# Mutating a minibinder against a DUF2017 protein

The target is a DUF2017 domain-containing protein from Actinomycetes.

Target sequence: MGLAISVGPGEYEEEFDELSAGLKELGVEWSAPTVRGDLSGRAAHMSFGYSTVHFLRRAYALTKAGRPVTPVSTIPDMEQDSDVVAEEAEMFESHLLCHSDSDGYYVPVDFETPEVVDDQFVGSSQRLLVELRFCAAALGIALAEDGTLSDAEAERINALETPYPFEWLAWLALHEACLMSIESGHAIVFN

Starting binder: SRLEAKLRLAAKQLVSIFKHQYVYQNGVDEDDEEAYKKVIIELYEQLKKMGSPLAPYVLELLQ

Predicted starting complex, target first:
């Protein structure tokens, strides 16, 4: 079993009402669209092992600290990167790191730091997209000058022929989910 | 408190990140209780050295 990522209402209508109410108390205005819209795309329903997103989180923290992203297959022990990941986590700034790995939401509203609603982090689809773009080059992902991902590069990433296969898989899934969320107005749901 | 809630959430995430890294590196079962405890203890000791406010919240996850 692993993490499932989806975009859209599905079976979460009551949860979305509660989420919207909690976010409103924090000054974040979002509500789930009443229509499903066009939810086609690569990230409509994605699933992968829990370690997949955690390796991407590590890559982000290393990139932000100005350290090279070493392939996880070559890491000699846990202690080598713990300072960098811990320092980032305790800032409460990263929408990628400060989020549950088994549930929770990202909403398509731009707010600077993750919020806490009902004892869970809630992230911004816009800020998650920024964080993904930020660490792309360190993972060998080539973005256009405007930060967009070409269809050709997406296809190349999907082949997973890389020292970073876990990171590429999570990166592509979350990147596509962010785009779909922002375009449709629907939340990203971790399940 | 709100800060306390954030610290607990961040501690859970940090333990999860390093547990999955440890499981991958050592080829152990994700349900391995010794792996979980080992990660918590090692992470706690690192956080203490750093003076991190996360240290006591990581330790809470043992019990």
């Amino acid at each position: 079993m692993g993490l499932a990522i989806s975009v859209g209402p599905g079976e979460y209508e009551e949860e979305f009402d509660e989420l919207s109410a909690g976010l409103k108390e924090l000054g974040v205005e979002w509500s789930a669209p009443t229509v499903r819209g066009d939810l086609s795309g690569r990230a409509a329903h994605m699933s992968f092992g829990y370690s997949t997103v955690h390796f991407l989180r590590r890559a982000y923290a290393l990139t932000k600290a100005g350290r090279p992203v070493t392939p996880v297959s070559t890491i000699p022990d846990m202690e080598q990167d713990s300072d960098v990941v811990a320092e980032e986590a305790e800032m409460f700034e990263s929408h990628l790191l400060c989020h549950s790995d088994s549930d929770g939401y990202y909403v398509p509203v731009d707010f600077e730091t993750p919020e806490v609603v009902d004892d869970q982090f809630v992230g911004s689809s816009q800020r998650l997209l920024v964080e993904l773009r930020f660490c792309a080059a360190a993972l060998g992902i080539a973005l256009a000058e405007d930060g967009t991902l070409s269809d050709a590069e997406a296809e190349r990433i999907n082949a997973l022929e890389t020292p970073y296969p876990f990171e590429w898989l999570a990166w592509l899934a979350l990147h596509e989910a962010c785009l779909m969320s922002i375009e449709s107005g629907h939340a990203i749901v971790f399940n | 408190s709100r800060l306390e809630a954030k610290l607990r959430l961040a501690a859970k995430q940090l333990v999860s990140i390093f547990k999955h890294q440890y499981v991958y590196q050592n080829g152990v079962d994700e349900d391995d209780e010794e792996a979980y405890k080992k990660v918590i203890i090692e992470l706690y000791e690192q956080l203490k050295k750093m003076g991190s406010p996360l240290a006591p919240y990581v330790l809470e996850l043992l019990q």

Every structure and outcome here is a computed prediction, not a lab measurement.

## 1. E42R

Q: What does reversing a charge on the binder's second helix with E42R do?

A: Computed binding goes up. The glutamate only rested against target M78. Arginine keeps that contact and forms a salt bridge with target E79, probably turning an unfavorable pairing of charges into an attractive one. Binder Y22 and Q25 also gain contacts along this target loop. This variant becomes the working design.

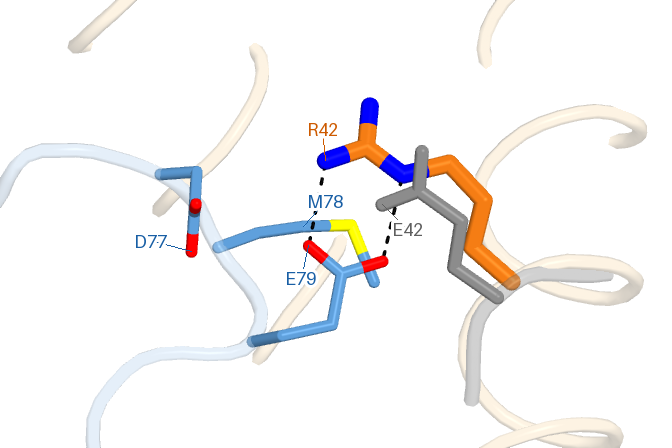
E42R beside target D77, M78 and E79, with the old side chain gray, the new one orange and target residues blue. In every panel, a dashed line is a polar contact in that particular model; only those that persist from model to model count as bonds in the text.

## 2. Y24L

Q: How does Y24L, on the first helix, fare?

A: It is predicted to bind more weakly. Tyrosine spans target F55, V72 and F166, while leucine reaches only F55. This hydrophobic patch seems to need the ring's reach, so Y24 stays.

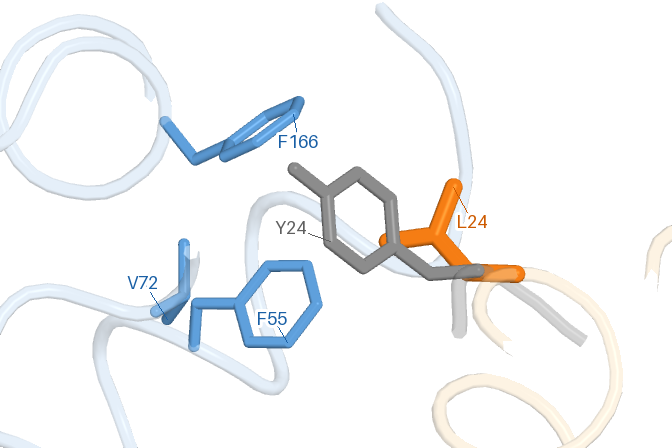
Y24L with target F55, V72 and F166.

## 3. Q13M

Q: What happens when Q13M replaces an amide with a thioether?

A: The predicted effect is negative. Glutamine lies against target H99 and S100 and hydrogen bonds to the H99 backbone. Methionine trades these for a contact with target L97, which apparently cannot make up for the polar fit. Q13 is kept.

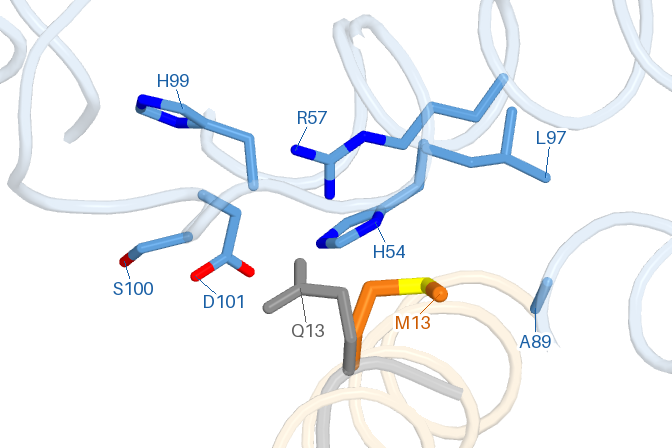
Q13M among target R57, L97, H99, S100 and D101.

## 4. H20V

Q: What about H20V, farther along the first helix?

A: Computed binding drops sharply. Histidine sits against target Y50 and S51. Valine keeps S51 and touches H54 and F55, but leaves Y50, and binder Q13 and Q25 lose contacts too. A small branched group may be a poor substitute for a flat, polar ring here, and H20 remains.

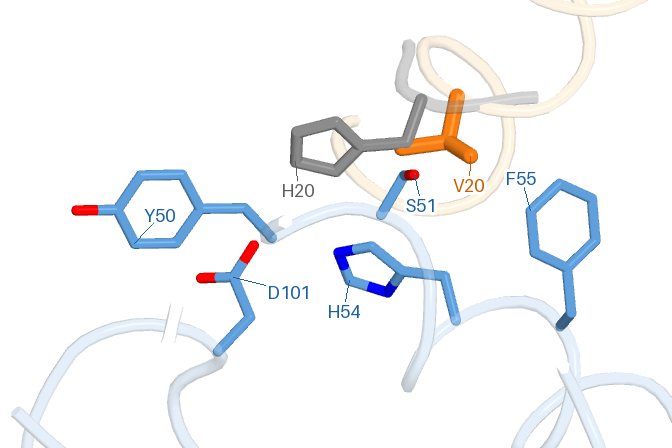
H20V near target Y50, S51, H54 and F55.

## 5. L7R and I17L

Q: How do L7R and I17L behave together on the first helix?

A: The pair is predicted to be advantageous. Arginine lies on target F92 just as leucine did. At binder position 17, leucine keeps isoleucine's contacts with target H54 and R57 and adds D101. Binder L14 gains target A89, while Y22 loses M78. Leucine's different branching may fit better, but neither mutation is tested alone. Both enter the working design.

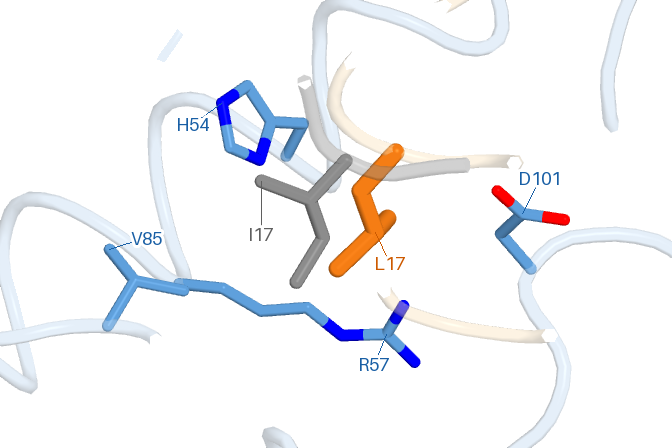
I17L with target H54, R57, V85 and D101.

## 6. Q46H

Q: What is the effect of Q46H on the second helix?

A: This variant is predicted to bind more weakly. Both side chains touch target E79, but only glutamine hydrogen bonds to target S82 in this model. The flexible amide may suit this polar spot better than a rigid ring, so Q46 is retained.

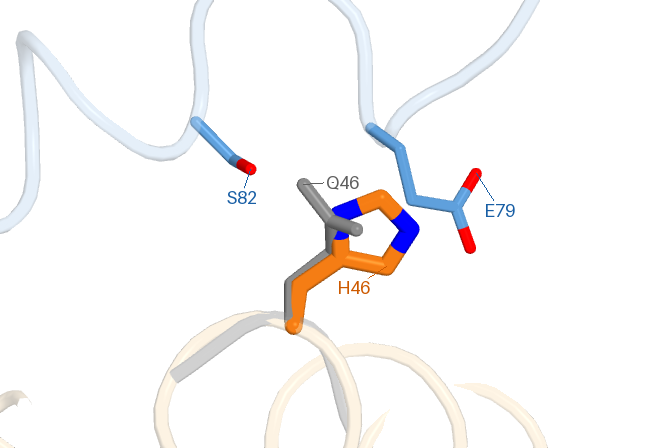
Q46H beside target E79 and S82.

## 7. Q21I

Q: What follows from making a first-helix position hydrophobic with Q21I?

A: Computed binding rises. Isoleucine gives up glutamine's hydrogen bond and packing with target H54 but stays against F55 and M78, greasy neighbors that plausibly prefer a nonpolar partner. Several other contacts shift, with binder S16 now hydrogen bonding to target H54 and binder Q13 to target R57. The working design takes on I21.

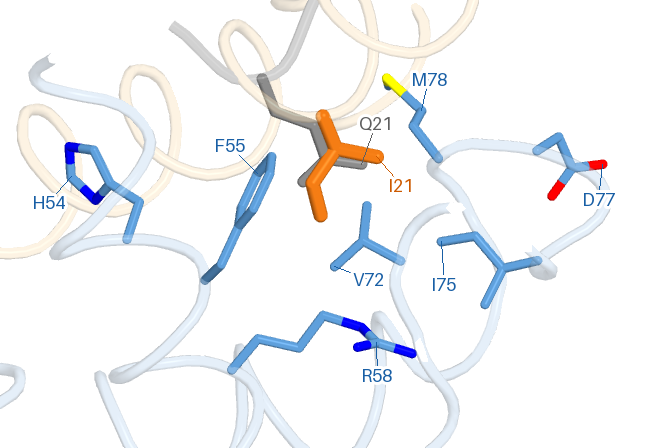
Q21I among target H54, F55 and M78.

## 8. L9Y and I21V

Q: What if L9Y enlarges one first-helix side chain while I21V trims another?

A: The combination is predicted to be highly damaging. Leucine covers target V116, D119, Q120 and F121. Tyrosine hydrogen bonds to the D119 backbone but loses V116 and Q120. Valine still touches target F55 and M78, though with less bulk than isoleucine. Either mutation could be responsible, and neither is kept.

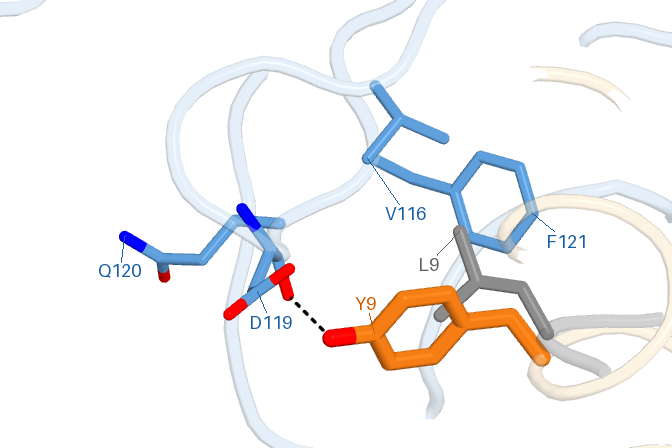
L9Y with target V116, D119, Q120 and F121.

## 9. K6L

Q: How does removing a charge early in the first helix with K6L play out?

A: It is predicted to be tolerated, with essentially no change. Lysine lies across target F92, V116 and F121, and leucine keeps both aromatic partners. That suggests the lysine's hydrocarbon stem matters more than its charge. With nothing gained, K6 stays.

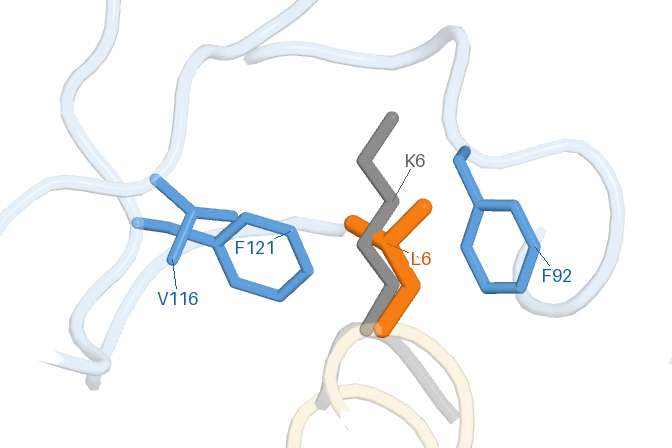
K6L against target F92, V116 and F121.

## 10. H20L and L43W

Q: What comes of pairing H20L on the first helix with L43W on the second?

A: Computed binding falls steeply. Histidine touches target Y50, S51 and H54 in the working design, and leucine holds only Y50. Binder L43 merely grazed target M78, whereas tryptophan reaches S82. Binder Q13 also loses its hydrogen bonds to target R57 and D101. The result echoes H20V, though the bulky tryptophan may share the blame. Both are discarded.

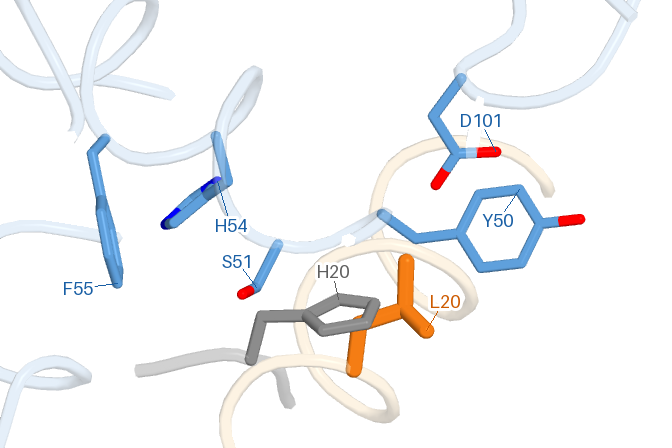
H20L near target Y50, S51 and H54.

## 11. L17F and Q46H

Q: How does L17F fare alongside Q46H?

A: The predicted effect is negative. Phenylalanine keeps leucine's contacts with target H54 and V85 and adds R58, but binder F18 loses V85 and binder R2 loses its salt bridge to target E115. This time H46 preserves both the target E79 contact and the S82 hydrogen bond, so losing that bond cannot be a general explanation for histidine's showing. Since Q46H was unfavorable alone, the role of L17F is unclear. Neither carries forward.

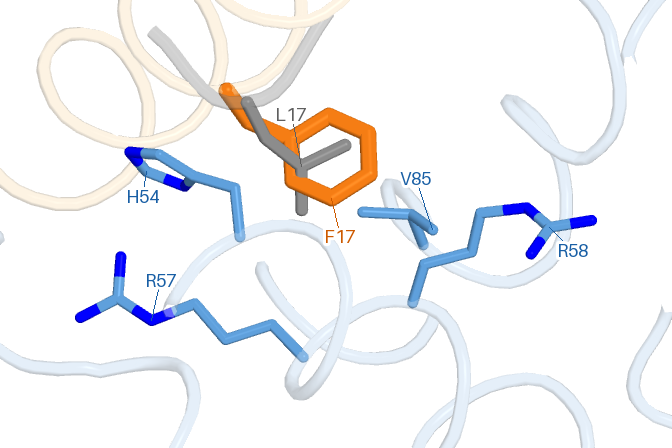
L17F with target H54, R57, R58 and V85.

## 12. Q13D and R42E

Q: What happens when Q13D and R42E add an acid to each of the first two helices?

A: The variant is predicted to bind far more weakly. Glutamine hydrogen bonds to target R57 and the D101 backbone and rests on H99 and S100. The shorter aspartate manages only a bond to the H99 backbone. R42E undoes the earlier favorable mutation, removing the salt bridge to target E79. Both acids sit near target carboxylates, so repulsion may contribute. The working design is unchanged.

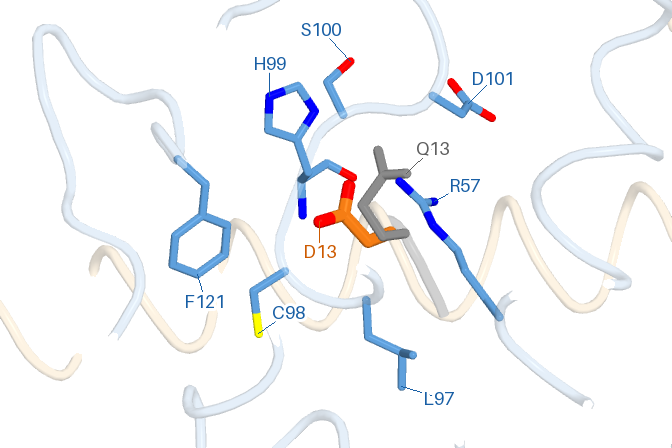
Q13D among target R57, H99, S100 and D101.

## 13. M50F

Q: What does an aromatic ring do late in the second helix, in M50F?

A: Computed binding stays about level. Methionine lies along target D83, A86 and E87, while phenylalanine shifts to S82 and D83. Binder Q46 loses its hydrogen bond to target S82 at no evident net cost. This surface seems to accept either shape, and M50 remains.

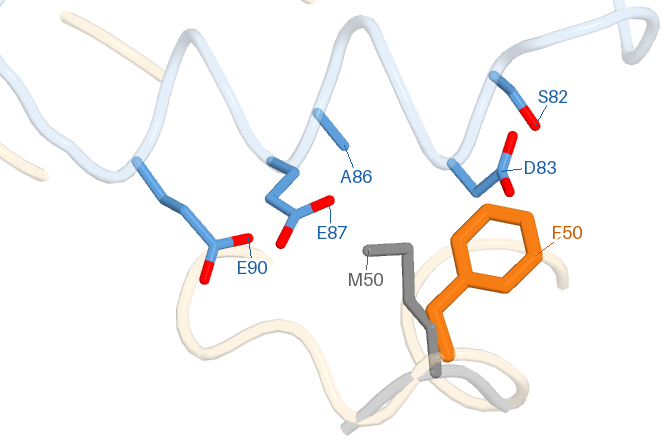
M50F beside target S82, D83, A86 and E87.

## 14. Y22K and L54Y

Q: How about Y22K on the first helix with L54Y on the third?

A: The predicted effect is strongly negative. Lysine all but loses the contact tyrosine made with target M78. At binder position 54, tyrosine keeps leucine's partners, target A89 and E90, and adds hydrogen bonds to their backbone. Yet binder A10, L17 and I21 lose hold of target F92, V85 and M78, respectively. The first helix may be less well seated, but the cause cannot be pinned on one mutation. Both are dropped.

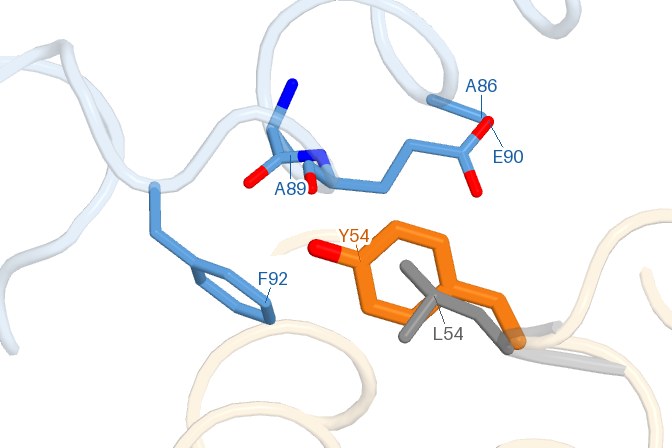
L54Y with target A86, A89, E90 and F92.

## 15. Y24L

Q: What does Y24L do in the current working design?

A: Here it is predicted to be severely damaging. Tyrosine now touches target F55, V72, S73 and F166, and leucine retains only F55 and V72. Binder H20 also slips off target Y50. Both leucine variants lose target F166, which supports the idea that the ring's reach matters. Y24 stays.

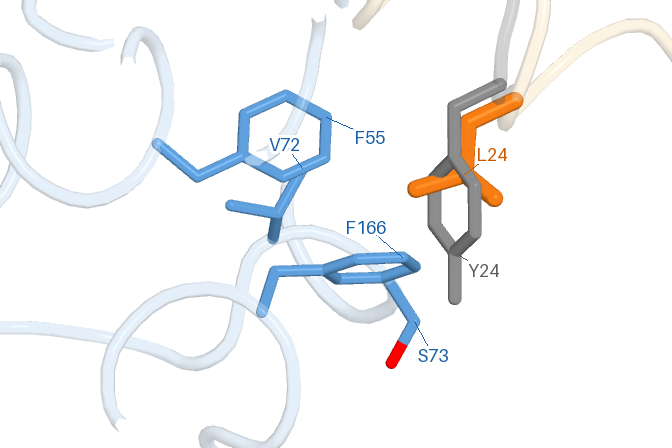
Y24L against target F55, V72, S73 and F166.

## 16. L9K

Q: What is the result of adding a positive charge to the first helix with L9K?

A: Computed binding goes down. Like tyrosine before it, lysine hydrogen bonds to the target D119 backbone and touches F121, but gives up leucine's contacts with V116 and Q120. Compact nonpolar packing appears to be worth more here than that bond, so L9 is kept.

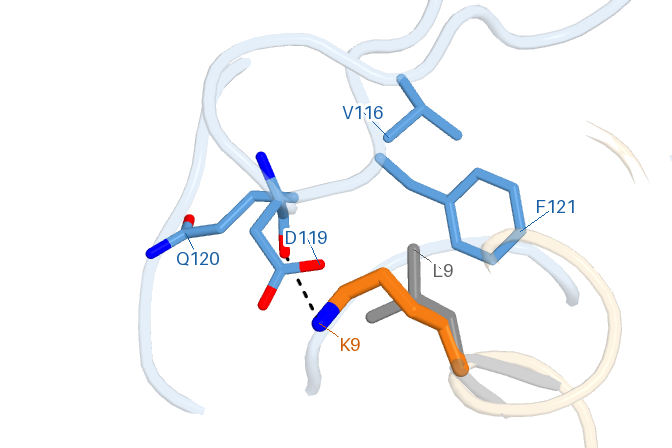
L9K with target V116, D119, Q120 and F121.

## 17. S52Y

Q: How does S52Y fare in the loop between the binder's second and third helices?

A: It is predicted to be very damaging. Serine hydrogen bonds to target E90, but the tyrosine variant yields no reliable bound arrangement, so its contacts are unknown. A large ring may not fit in this turn. S52 is retained.

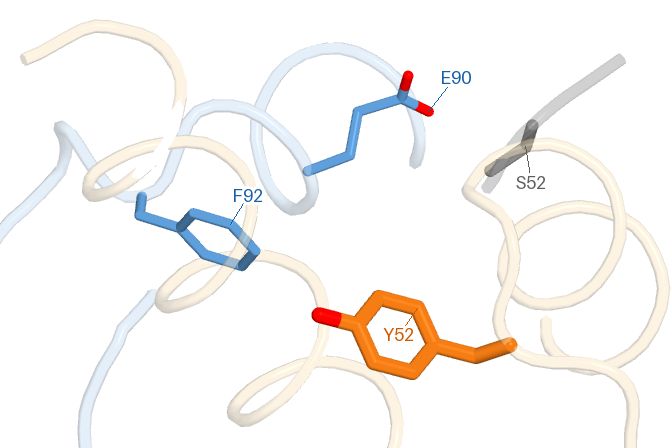
S52Y laid onto the working design's pose, near target E90 and F92.

## What this target wants

The best design carries L7R, I17L, Q21I and E42R. It is predicted to bind much more tightly than the starting binder, with a confidently modelled interface.

Final binder: SRLEAKRRLAAKQLVSLFKHIYVYQNGVDEDDEEAYKKVIIRLYEQLKKMGSPLAPYVLELLQ

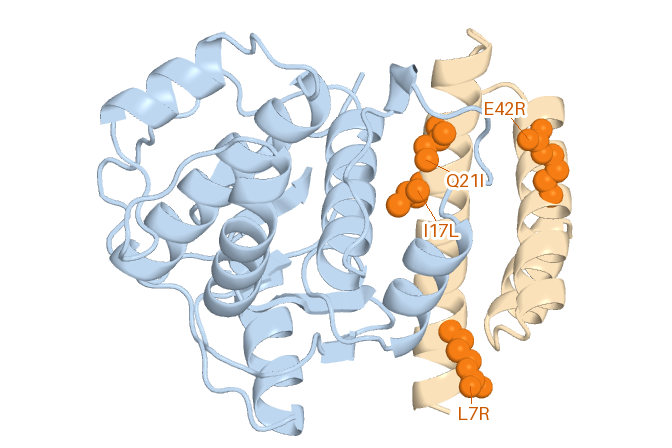
The final complex, with the target pale blue, the binder pale orange and the side chains that differ from the start as orange spheres.

The predictions favor a first helix that carries most of the interface with well-fitted nonpolar side chains. That means binder L9 on the target strands around V116 and F121, I21 between target F55 and M78, and the Y24 ring reaching target F166. Binder L17, against target H54 and V85, is favored only as part of a pair with R7.

Among polar positions, the models prefer binder Q13's long neutral amide at the target's H99–D101 loop and H20's ring near target Y50 and S51. They also favor a positive charge at binder 42 facing target E79, glutamine at 46 near target S82, and a small hydrogen-bonding serine at 52 by target E90. Binder positions 6 and 50 look more forgiving.

The predictions argue against aliphatic replacements at binder 13, 20 or 24, an acid at 42, a bulky ring at 52, and trading the packing of L9 for a backbone hydrogen bond.